# Mutations in a nanobody directed at the phosphatase SixA

A binder at this site has to reconcile two kinds of surface: a polar pocket lined with arginine and histidine, and an adjoining stretch where a leucine sits among charged side chains. Covering either displaces water, so buried polar groups need new partners and nonpolar groups need a close fit. The target is SixA, a putative phosphohistidine phosphatase from Elusimicrobium minutum, and the binder is a 122-residue nanobody. All structures and binding effects described here come from computation rather than measurement.

Target sequence: MIYNLNMTSIIFMRHSYALDALESGAKTDAGRVLSTKGITAAEQASKALELRGVKPVKILSSTLKRAIQTAEITSKHFNVPVKQNIELNGGLPTTKYWQFIKENSVENKTIIVISHNPDISVLISALANEHISLAPAEFAVISFEENFSKAILEPIVKEDLNDVR

Starting nanobody sequence: QVQLQESGGGLVQAGGSLRLSCAASGTFLSPYRMGWYRQAPGKERELVASIASDGSTNYADSVKGRFTISRDNAKNTVYLQMNSLKPEDTAVYYCAVSRRIGEWSDVYDIYWGQGTQVTVSS

Backbone model:
């Protein structure tokens, strides 16, 4: 087991690359869907998580199509359920956003949260006490001591322009 | 704030041509994707054509080969050249621009013009 046993952990993932509304014919931001590149990147992110030895028990996604699609790709890889949550759509104060995520965490297990910038990167940065800006389909793995008393950020893979797959 | 004004609509016989223009104020269009939508009576608004900041274009199947979208960033204007018009092209045509709310935000705003009527008589 690569991760510490008996620790709660959360994988924070920004949804993958999505088409502009005017590319896909969507009339609103909410209707934006993943691009072909976005599907590939979400599949690659799922493989990267597997290589880290992550064993999530569920996925929380926003209700926006691009996040649901990212979550469905991830769910297929790990064979775990997806729950859609308006609280992950963006726009909540960071404290309420974090409170929702904590309330839906599973003690001593791993969940995946698929959500949006800037909200997800702002939260991760506050938890880790350092600046973190996720690219689409990128993720941060954070483990927590009892009662979320301390956050332990796993090393984030640095940008590698030739890292495909 | 951002304002889009369409012009160039009107009545035309089938087989004819029209050129729509959309002028913007309150923002420069050059960094953003622009598009034309249309809405026929009783129908949902649908994408007709779009053009990215780099000039790449996208068209609805129903208009491919007949319509051409273009932009003139110096005039802060986007155009829709409509050739070989058909009665089913009759609609109100809306200009749109898509803008990201913030540099690293996943959320976009879409701004709409007031629309210009195109009527194609048989």
């Amino acid at each position: 087991m690569i991760y510490n046993l008996n620790m709660t952990s959360i994988i924070f993932m920004r949804h993958s690359y999505a088409l502009d509304a005017l590319e896909s014919g969507a009339k609103t931001d909410a209707g934006r869907v993943l691009s072909t590149k976005g599907i590939t990147a979400a599949e690659q992110a799922s493989k990267a998580l597997e290589l880290r030895g992550v064993k999530p028990v569920k996925i929380l996604s926003s209700t926006l199509k691009r996040a649901i699609q990212t979550a469905e790709i991830t769910s297929k890889h790990f064979n775990v359920p997806v729950k859609q949550n308006i609280e992950l759509n963006g726009g909540l104060p960071t404290t309420k956003y974090w409170q929702f995520i904590k309330e839906n965490s599973v003690e001593n297990k791993t969940i995946i949260v698929i959500s949006h910038n800037p909200d997800i990167s702002v939260l991760i940065s506050a938890l880790a006490n350092e600046h973190i800006s996720l690219a689409p389909a990128e993720f941060a793995v954070i483990s927590f001591e009892e009662n979320f008393s301390k956050a332990i950020l796993e090393p984030i893979v640095k940008e590698d322009l030739n890292d495909v797959r | 704030q951002v304002q889009l004004q369409e012009s160039g609509g009107g009545l035309v016989q089938a087989g004819g041509s029209l050129r729509l223009s959309c002028a913007a104020s309150g923002t420069f269009l050059s960094p953003y994707r622009m598009g034309w939508y249309r809405q026929a009576p009783g129908k949902e608004r649908e994408l007709v054509a779009s053009i990215a900041s780099d000039g790449s274009t996208n068209y609805a199947d129903s208009v491919k080969g007949r319509f051409t979208i273009s932009r003139d960033n110096a005039k802060n204007t986007v155009y829709l050249q409509m050739n070989s018009l058909k009665p089913e092209d009759t609609a109100v045509y809306y200009c749109a621009v898509s803008r990201r709310i913030g540099e690293w935000s996943d959320v976009y705003d879409i701004y709409w013009g007031q629309g210009t009527q195109v009527t194609v008589s048989s």

Residues are numbered sequentially along each chain, without an antibody numbering scheme. Each design is made from, and compared with, the best sequence so far, called the template. Mutations are always in the binder, whose variable loops are CDR1, CDR2 and CDR3.

## Asn58 to Leu

In CDR2 of the starting nanobody, Asn58 forms a hydrogen bond with the backbone of target Glu23. Changing it to Leu tightens the binder's predicted hold on the target.

Leu58 gives up the hydrogen bond and packs against Glu23 instead. Nonpolar contact may be worth more here than a polar bond that competes with water. This design becomes the template.

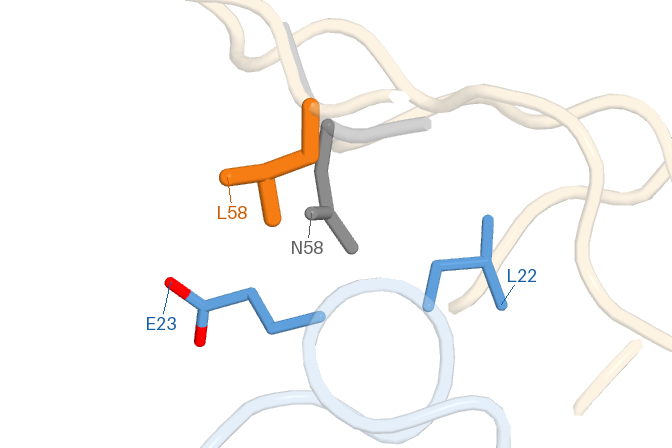
Asn58 to Leu beside target Leu22 and Glu23, with the old side chain in gray, the new one in orange and target residues in blue. These views use one predicted model apiece and draw its polar contacts as dashes; the text follows the consensus of the predictions, so the two can differ.

## Ser98 to Val and Trp104 to Tyr

Both positions lie in CDR3. In the template, Ser98 hydrogen-bonds to target Asp20, and Trp104 rests against target His131. Under the two mutations, predicted binding is much worse.

Val98 packs against target Leu22 but has no hydroxyl for Asp20, while Tyr104 only grazes target Arg14, Asn117 and Pro118. Binder Arg33 trades its packing on Asp20 for a salt bridge, and binder Ser50 loses its hydrogen bond to the Leu22 backbone. The disturbed polar network may explain the loss, though neither mutation can be singled out.

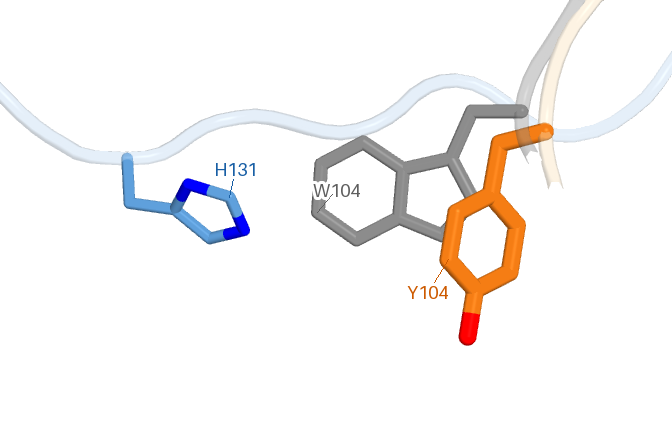
Trp104 to Tyr, shown with target His131.

## Met34 to Arg

Met34, in CDR1, makes only marginal contact with target Leu22. With the template as the baseline, Arg at this position lowers predicted affinity.

The contact with Leu22 remains marginal, so the interface offers no explanation. This position usually faces the core of a nanobody, where a charge would be poorly accommodated.

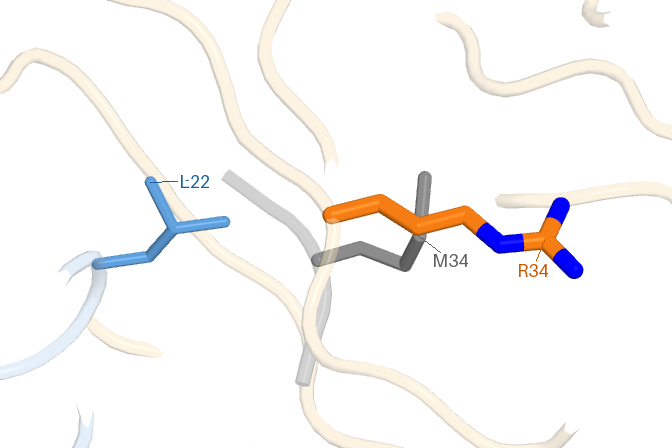
Met34 to Arg, shown with target Leu22.

## Ser50 to Asn

Ser50, in CDR2, packs against target Leu22 and hydrogen-bonds to its backbone. The computed verdict on Asn in its place is a large loss.

The variant has no reliably predicted binding arrangement. Serine probably fits a confined space against Leu22, where a longer amide cannot reproduce the geometry of its hydroxyl.

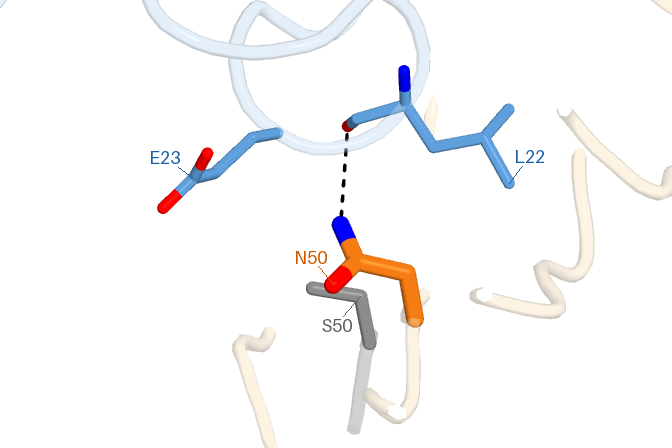
Ser50 to Asn beside target Leu22 and Glu23.

## Tyr108 to Leu

Tyr108, in CDR3, lies against target Arg32, and its backbone hydrogen-bonds to target Asp29. When Leu is introduced here, predicted binding is left essentially unchanged.

Leu108 keeps both interactions and also packs against target Asp20, while binder Ala96 comes into contact with target Leu22. The aromatic ring appears dispensable, perhaps because the hydrogen bond belongs to the main chain. The template retains Tyr108.

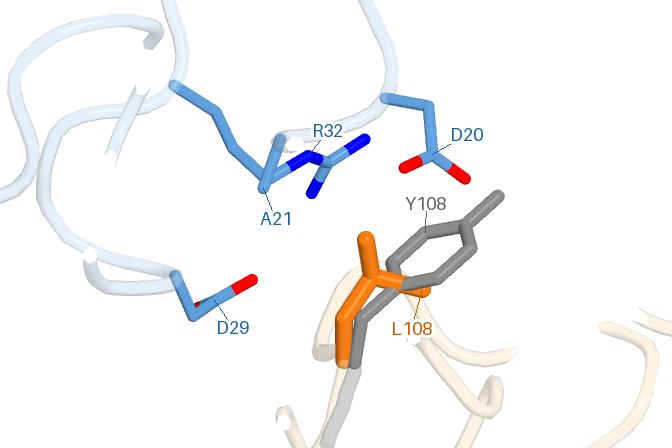
Tyr108 to Leu among target Asp20, Ala21, Asp29 and Arg32.

## Tyr108 to Leu and Ile110 to Ser

The same mutation at Tyr108, the neighbor of target Asp29 and Arg32, is now paired with one at Ile110, a CDR3 residue that packs against target Ala21 and Thr28. For this variant, predicted affinity falls sharply relative to the template.

The binder can no longer be placed with confidence. Because Leu108 alone is neutral, Ser110 is the likely cause: a small polar side chain would leave the surface of Ala21 and Thr28 poorly covered.

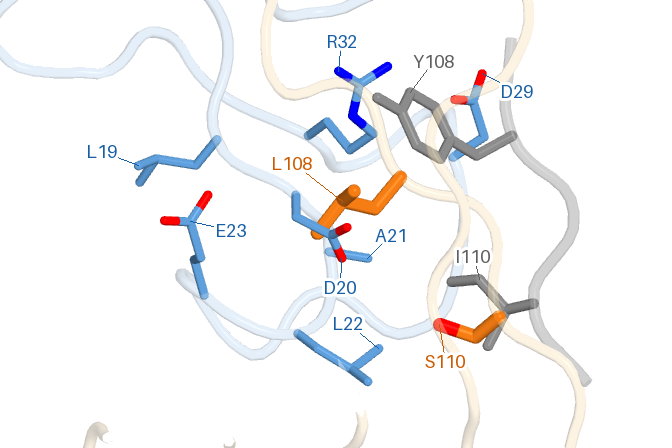
Ile110 to Ser and Tyr108 to Leu, overlaid on the template's pose, with target Leu19 through Glu23, Asp29 and Arg32.

## Pro31 to Gly and Val107 to Asp

Pro31, in CDR1, has no persistent target contact, and Val107, in CDR3, only brushes target Asp29 and Arg66. Changing them to Gly and Asp loosens the binder's predicted hold.

Asp107 forms a salt bridge with Arg66 but also approaches the like charge of Asp29. Binder Tyr108 gains packing on target Asp20, and Gly31 remains out of contact. Repulsion may offset the salt bridge, or glycine may make CDR1 too flexible; this design cannot distinguish the two.

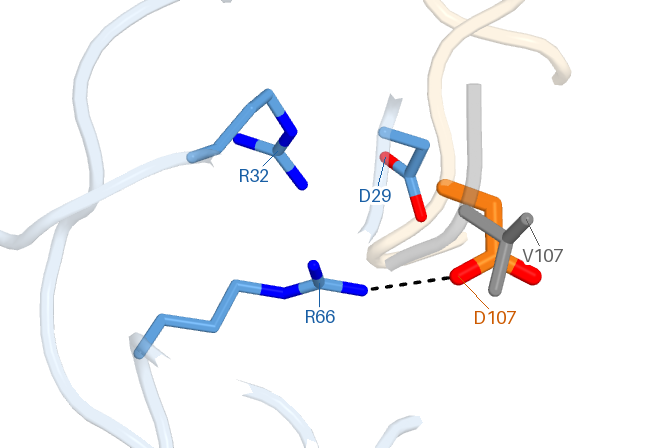
Val107 to Asp among target Asp29, Arg32 and Arg66.

## Gly35 to Asp and Leu58 to Val

Gly35, in CDR1, makes slight contact with target Leu22, and Leu58 packs against target Glu23. With Asp and Val in their places, modelled binding is much worse.

No dependable complex emerges. Asp35 could force a charge into the space beside Leu22, and the shorter Val58 might fall short of Glu23, but their separate effects are unknown.

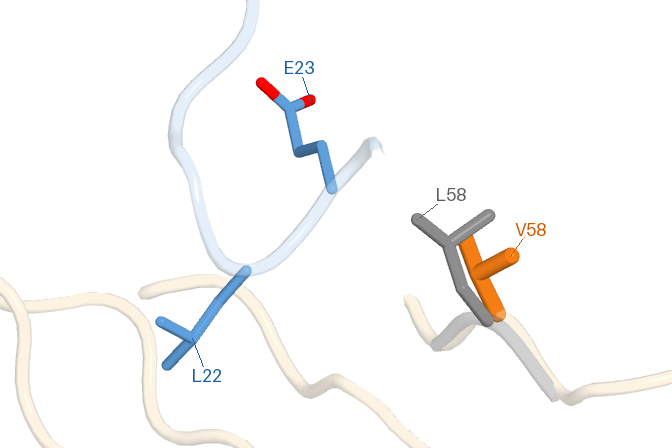
Leu58 to Val, overlaid on the template's pose, beside target Leu22 and Glu23.

## Asp106 to Leu and Tyr108 to Glu

Asp106 reaches from CDR3 into the target's pocket. It forms a salt bridge with Arg14, hydrogen-bonds to His15 and the Asn117 backbone, and packs against His15, His116 and Asn117, while its own backbone bonds to Arg32, Arg66 and Asn117. Tyr108 contacts target Asp29 and Arg32. Against the template, the two mutations greatly lower predicted affinity.

The binder's placement becomes uncertain. The Asp106 carboxylate plausibly stands in for a substrate phosphate, which leucine cannot do. Glu108 may contribute too, by bringing negative charge near target Asp20 and Asp29.

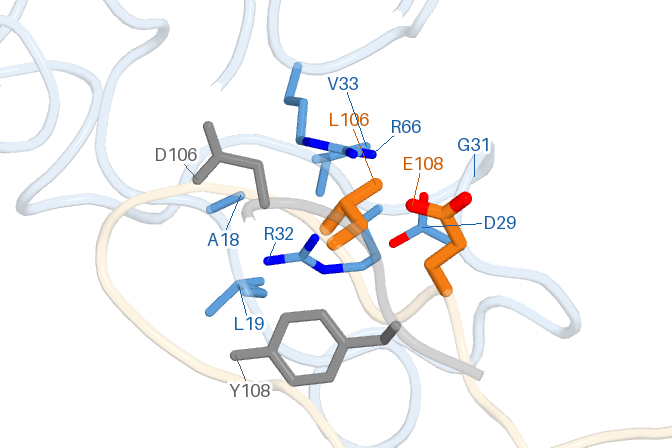
Asp106 to Leu and Tyr108 to Glu, overlaid on the template's pose, with nearby target residues including Asp29, Arg32 and Arg66.

## Val97 to Leu and Tyr108 to His

Val97, in CDR3, lies at the fringe of target Leu22, while Tyr108 packs against target Arg32 and bonds through its backbone to target Asp29. The computed verdict on this pair of mutations is a gain.

Leu97 still only grazes Leu22. His108 preserves the tyrosine's interactions and adds packing on target Asp20, and binder Ala96 now meets Leu22. The neutral Leu108 design shows the same additions, so these contacts alone do not explain the gain. Histidine's polar ring may suit the charged surroundings, or Leu97 may improve the binder's internal packing. Both mutations enter the template.

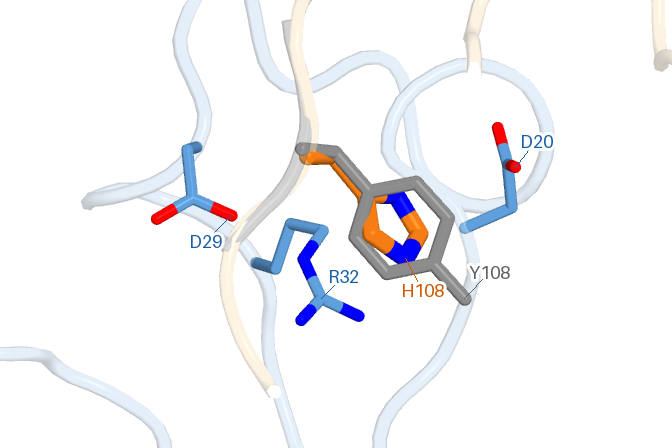
Tyr108 to His among target Asp20, Asp29 and Arg32.

## Ile101 to Arg

Ile101, in CDR3, has no lasting contact with the target. When Arg is introduced at this position, predicted binding is greatly weakened.

Arg101 also makes no lasting contact, leaving the result unexplained by the interface. An altered loop conformation, or added positive charge on a loop that enters an arginine-rich pocket, could be responsible.

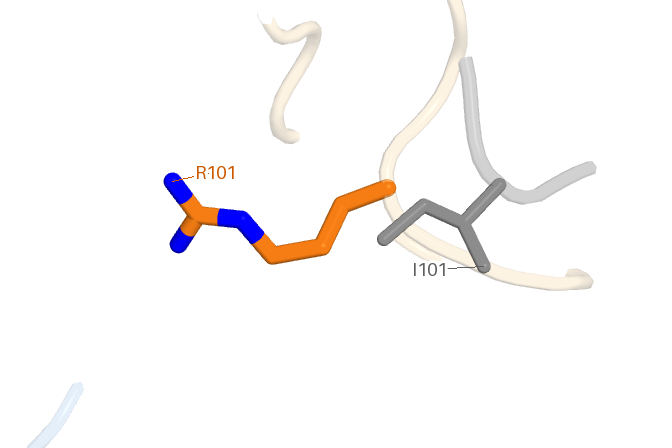
Ile101 to Arg, with no target residue close enough to be drawn.

## Ser50 to Val and Asp106 to Ser

Ser50 bonds to the backbone of target Leu22, and Asp106 pairs with target Arg14 and His15 in the pocket. For the variant carrying Val50 and Ser106, predicted affinity falls far below that of the template.

No binding mode is predicted with confidence. Valine lacks the hydroxyl used at Leu22, and serine lacks the charge that complements Arg14, so either mutation could account for the loss.

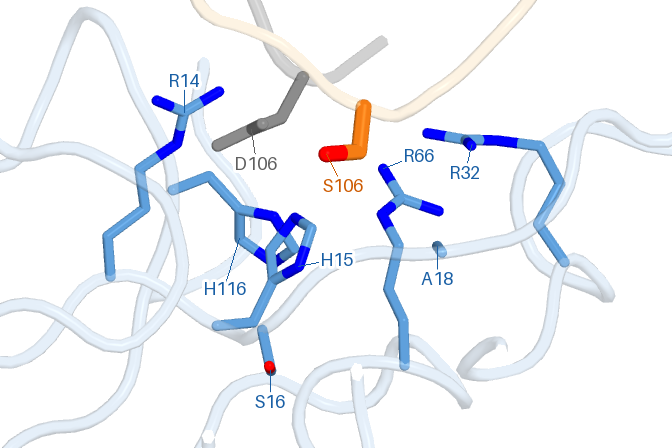
Asp106 to Ser, overlaid on the template's pose, with target residues including Arg14, His15, Arg32, Arg66 and His116.

## Trp104 to Asp and Val107 to Tyr

These positions flank Asp106. In the current template, Trp104 only skims target Asn117 and Pro118, and Val107 lightly touches target Asp29 and Arg66. Changing them to Asp and Tyr tightens the binder's predicted hold.

Asp104 forms a salt bridge with target Arg14 and hydrogen-bonds to target Asn117 and Ser133, with a further bond from its backbone to Asn117. Tyr107 packs against target His116 and Pro118 and hydrogen-bonds to target Asp119 and the Asn89 backbone. Binder Asp106 also gains packing on Arg14. An added carboxylate probably suits the basic pocket, while tyrosine offers both a ring and a hydroxyl to its rim. The credit cannot be divided, and both mutations enter the template.

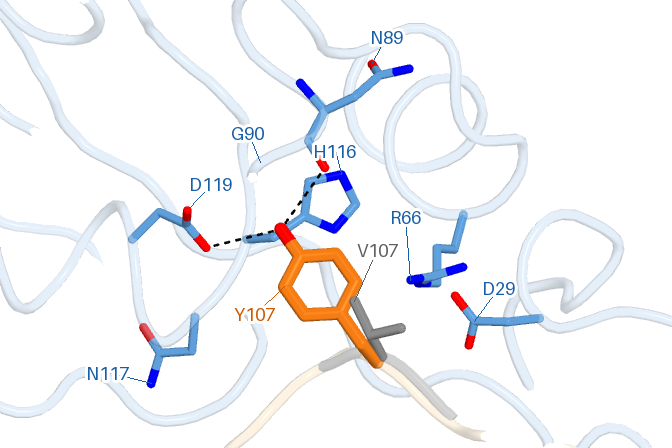
Val107 to Tyr with target Asp29, Arg66, Asn89, Gly90, His116, Asn117 and Asp119.

## Asp104 to His and Asp106 to Leu

Both aspartates form salt bridges with target Arg14 and hydrogen bonds with target Asn117; Asp104 also bonds to target Ser133, and Asp106 to target His15. Under these mutations, predicted binding is much worse.

The complex is no longer well defined. Removing both carboxylates presumably deprives Arg14 of its charge partners, although the cost of each is not resolved.

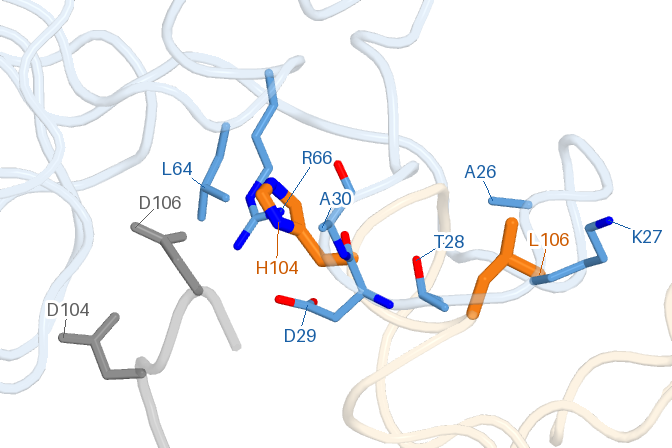
Asp106 to Leu and Asp104 to His, overlaid on the template's pose, with target Ala26 through Ala30, Leu64 and Arg66.

## Leu58 to Gly and Ile110 to Phe

Leu58 lies against target Glu23, and Ile110 against target Ala21 and Thr28. With the template as the baseline, Gly58 and Phe110 together lower predicted affinity steeply.

Gly58 has no sustained target contact. Phe110 keeps Ala21 but exchanges Thr28 for target Leu22 and Lys27, and binder Ala96 loses its packing on Leu22. Lost coverage of Glu23 and crowding by the larger ring are both plausible causes.

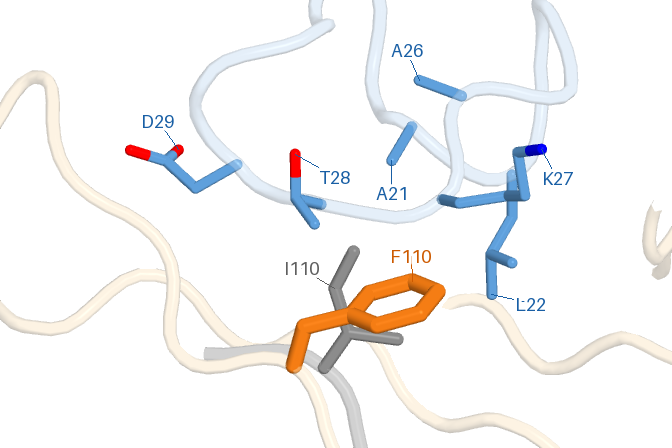
Ile110 to Phe with target Ala21, Leu22 and Ala26 through Asp29.

## Leu29 to Ile and Glu103 to Pro

Neither Leu29, in CDR1, nor Glu103, in CDR3, keeps contact with the target. The computed verdict on Ile and Pro at these positions is neutral.

The new residues also stay clear of the target, which probably accounts for the tolerance. The template is unchanged.

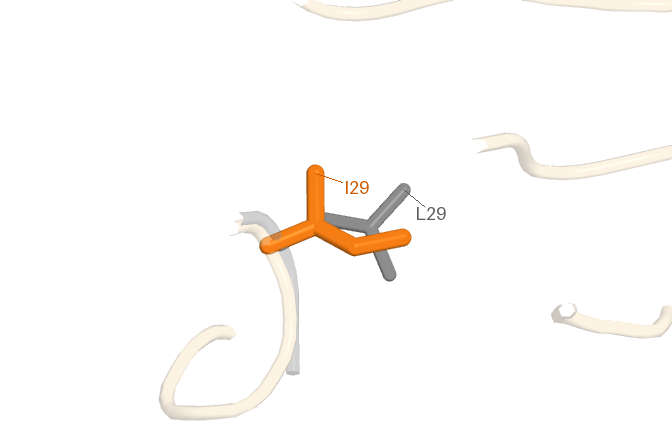
Leu29 to Ile, with no target residue near enough to be shown.

## Leu97 to Ile and Asp106 to Gly

Leu97 makes slight contact with target Leu22, while Asp106 engages target Arg14, His15 and their neighbors in the pocket. When Ile97 and Gly106 are introduced, predicted binding is severely weakened.

The model finds no convincing placement for the binder. Glycine would remove the carboxylate and loosen a backbone that bonds to target Arg32, Arg66 and Asn117. This fits the other designs lacking Asp106, although a contribution from Ile97 cannot be excluded.

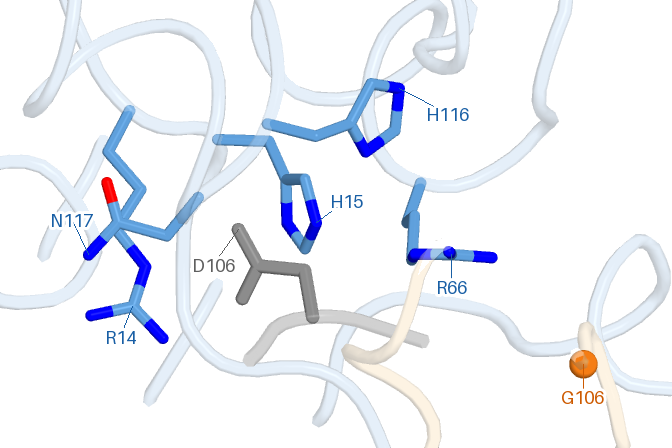
Asp106 to Gly, overlaid on the template's pose, with target Arg14, His15, Arg66, His116 and Asn117.

## The resulting nanobody

The best design overall carries Asn58 to Leu, Val97 to Leu, Trp104 to Asp, Val107 to Tyr and Tyr108 to His. It is predicted to bind far better than the starting nanobody, and its interface is modelled with confidence.

Final nanobody sequence: QVQLQESGGGLVQAGGSLRLSCAASGTFLSPYRMGWYRQAPGKERELVASIASDGSTLYADSVKGRFTISRDNAKNTVYLQMNSLKPEDTAVYYCALSRRIGEDSDYHDIYWGQGTQVTVSS

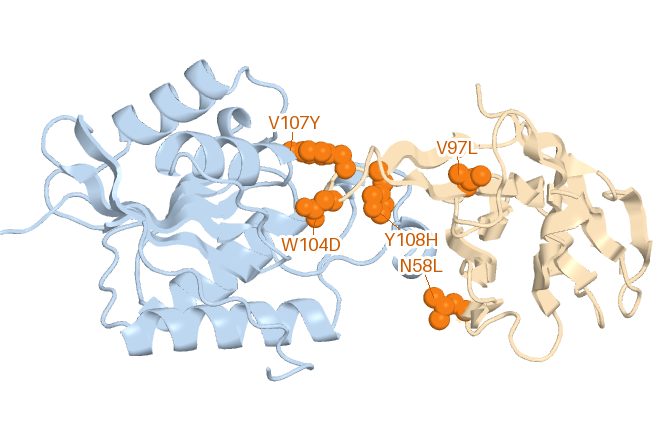
The whole final complex, with the target in pale blue, the binder in pale orange and side chains that differ from the start as orange spheres.

## What the target asks of a binder

In the pocket around target Arg14 and His15, the predictions favor acidic side chains from CDR3. Binder Asp106 makes the most extensive interactions, and every design replacing it loses a defined complex, though each also carries another mutation. Asp104 and Tyr107 are favored as a pair, one for target Arg14, Asn117 and Ser133, the other for target Asn89, His116, Pro118 and Asp119. Position 108 bonds to target Asp29 through its backbone and accepts Tyr, Leu or His, with His favored in combination with Leu97.

Around target Leu22, the predictions favor a close fit, with small hydroxyl side chains at binder positions 50 and 98, leucine at 58 against target Glu23, and isoleucine at 110 against target Ala21 and Thr28. Binder Arg33 and Glu44 add salt bridges to target Glu23 and Lys27, and framework residues Tyr37, Leu47 and Trp112 complete the packing, although none of these is varied here.

The predictions argue against removing the pocket carboxylates, enlarging Ser50, shrinking Ile110 to a polar residue, or placing arginine at binder position 34 or 101, even though those two positions have little or no target contact. Designs with aspartate at 35 or 107 also fare worse, with the cause less certain because each includes a second mutation.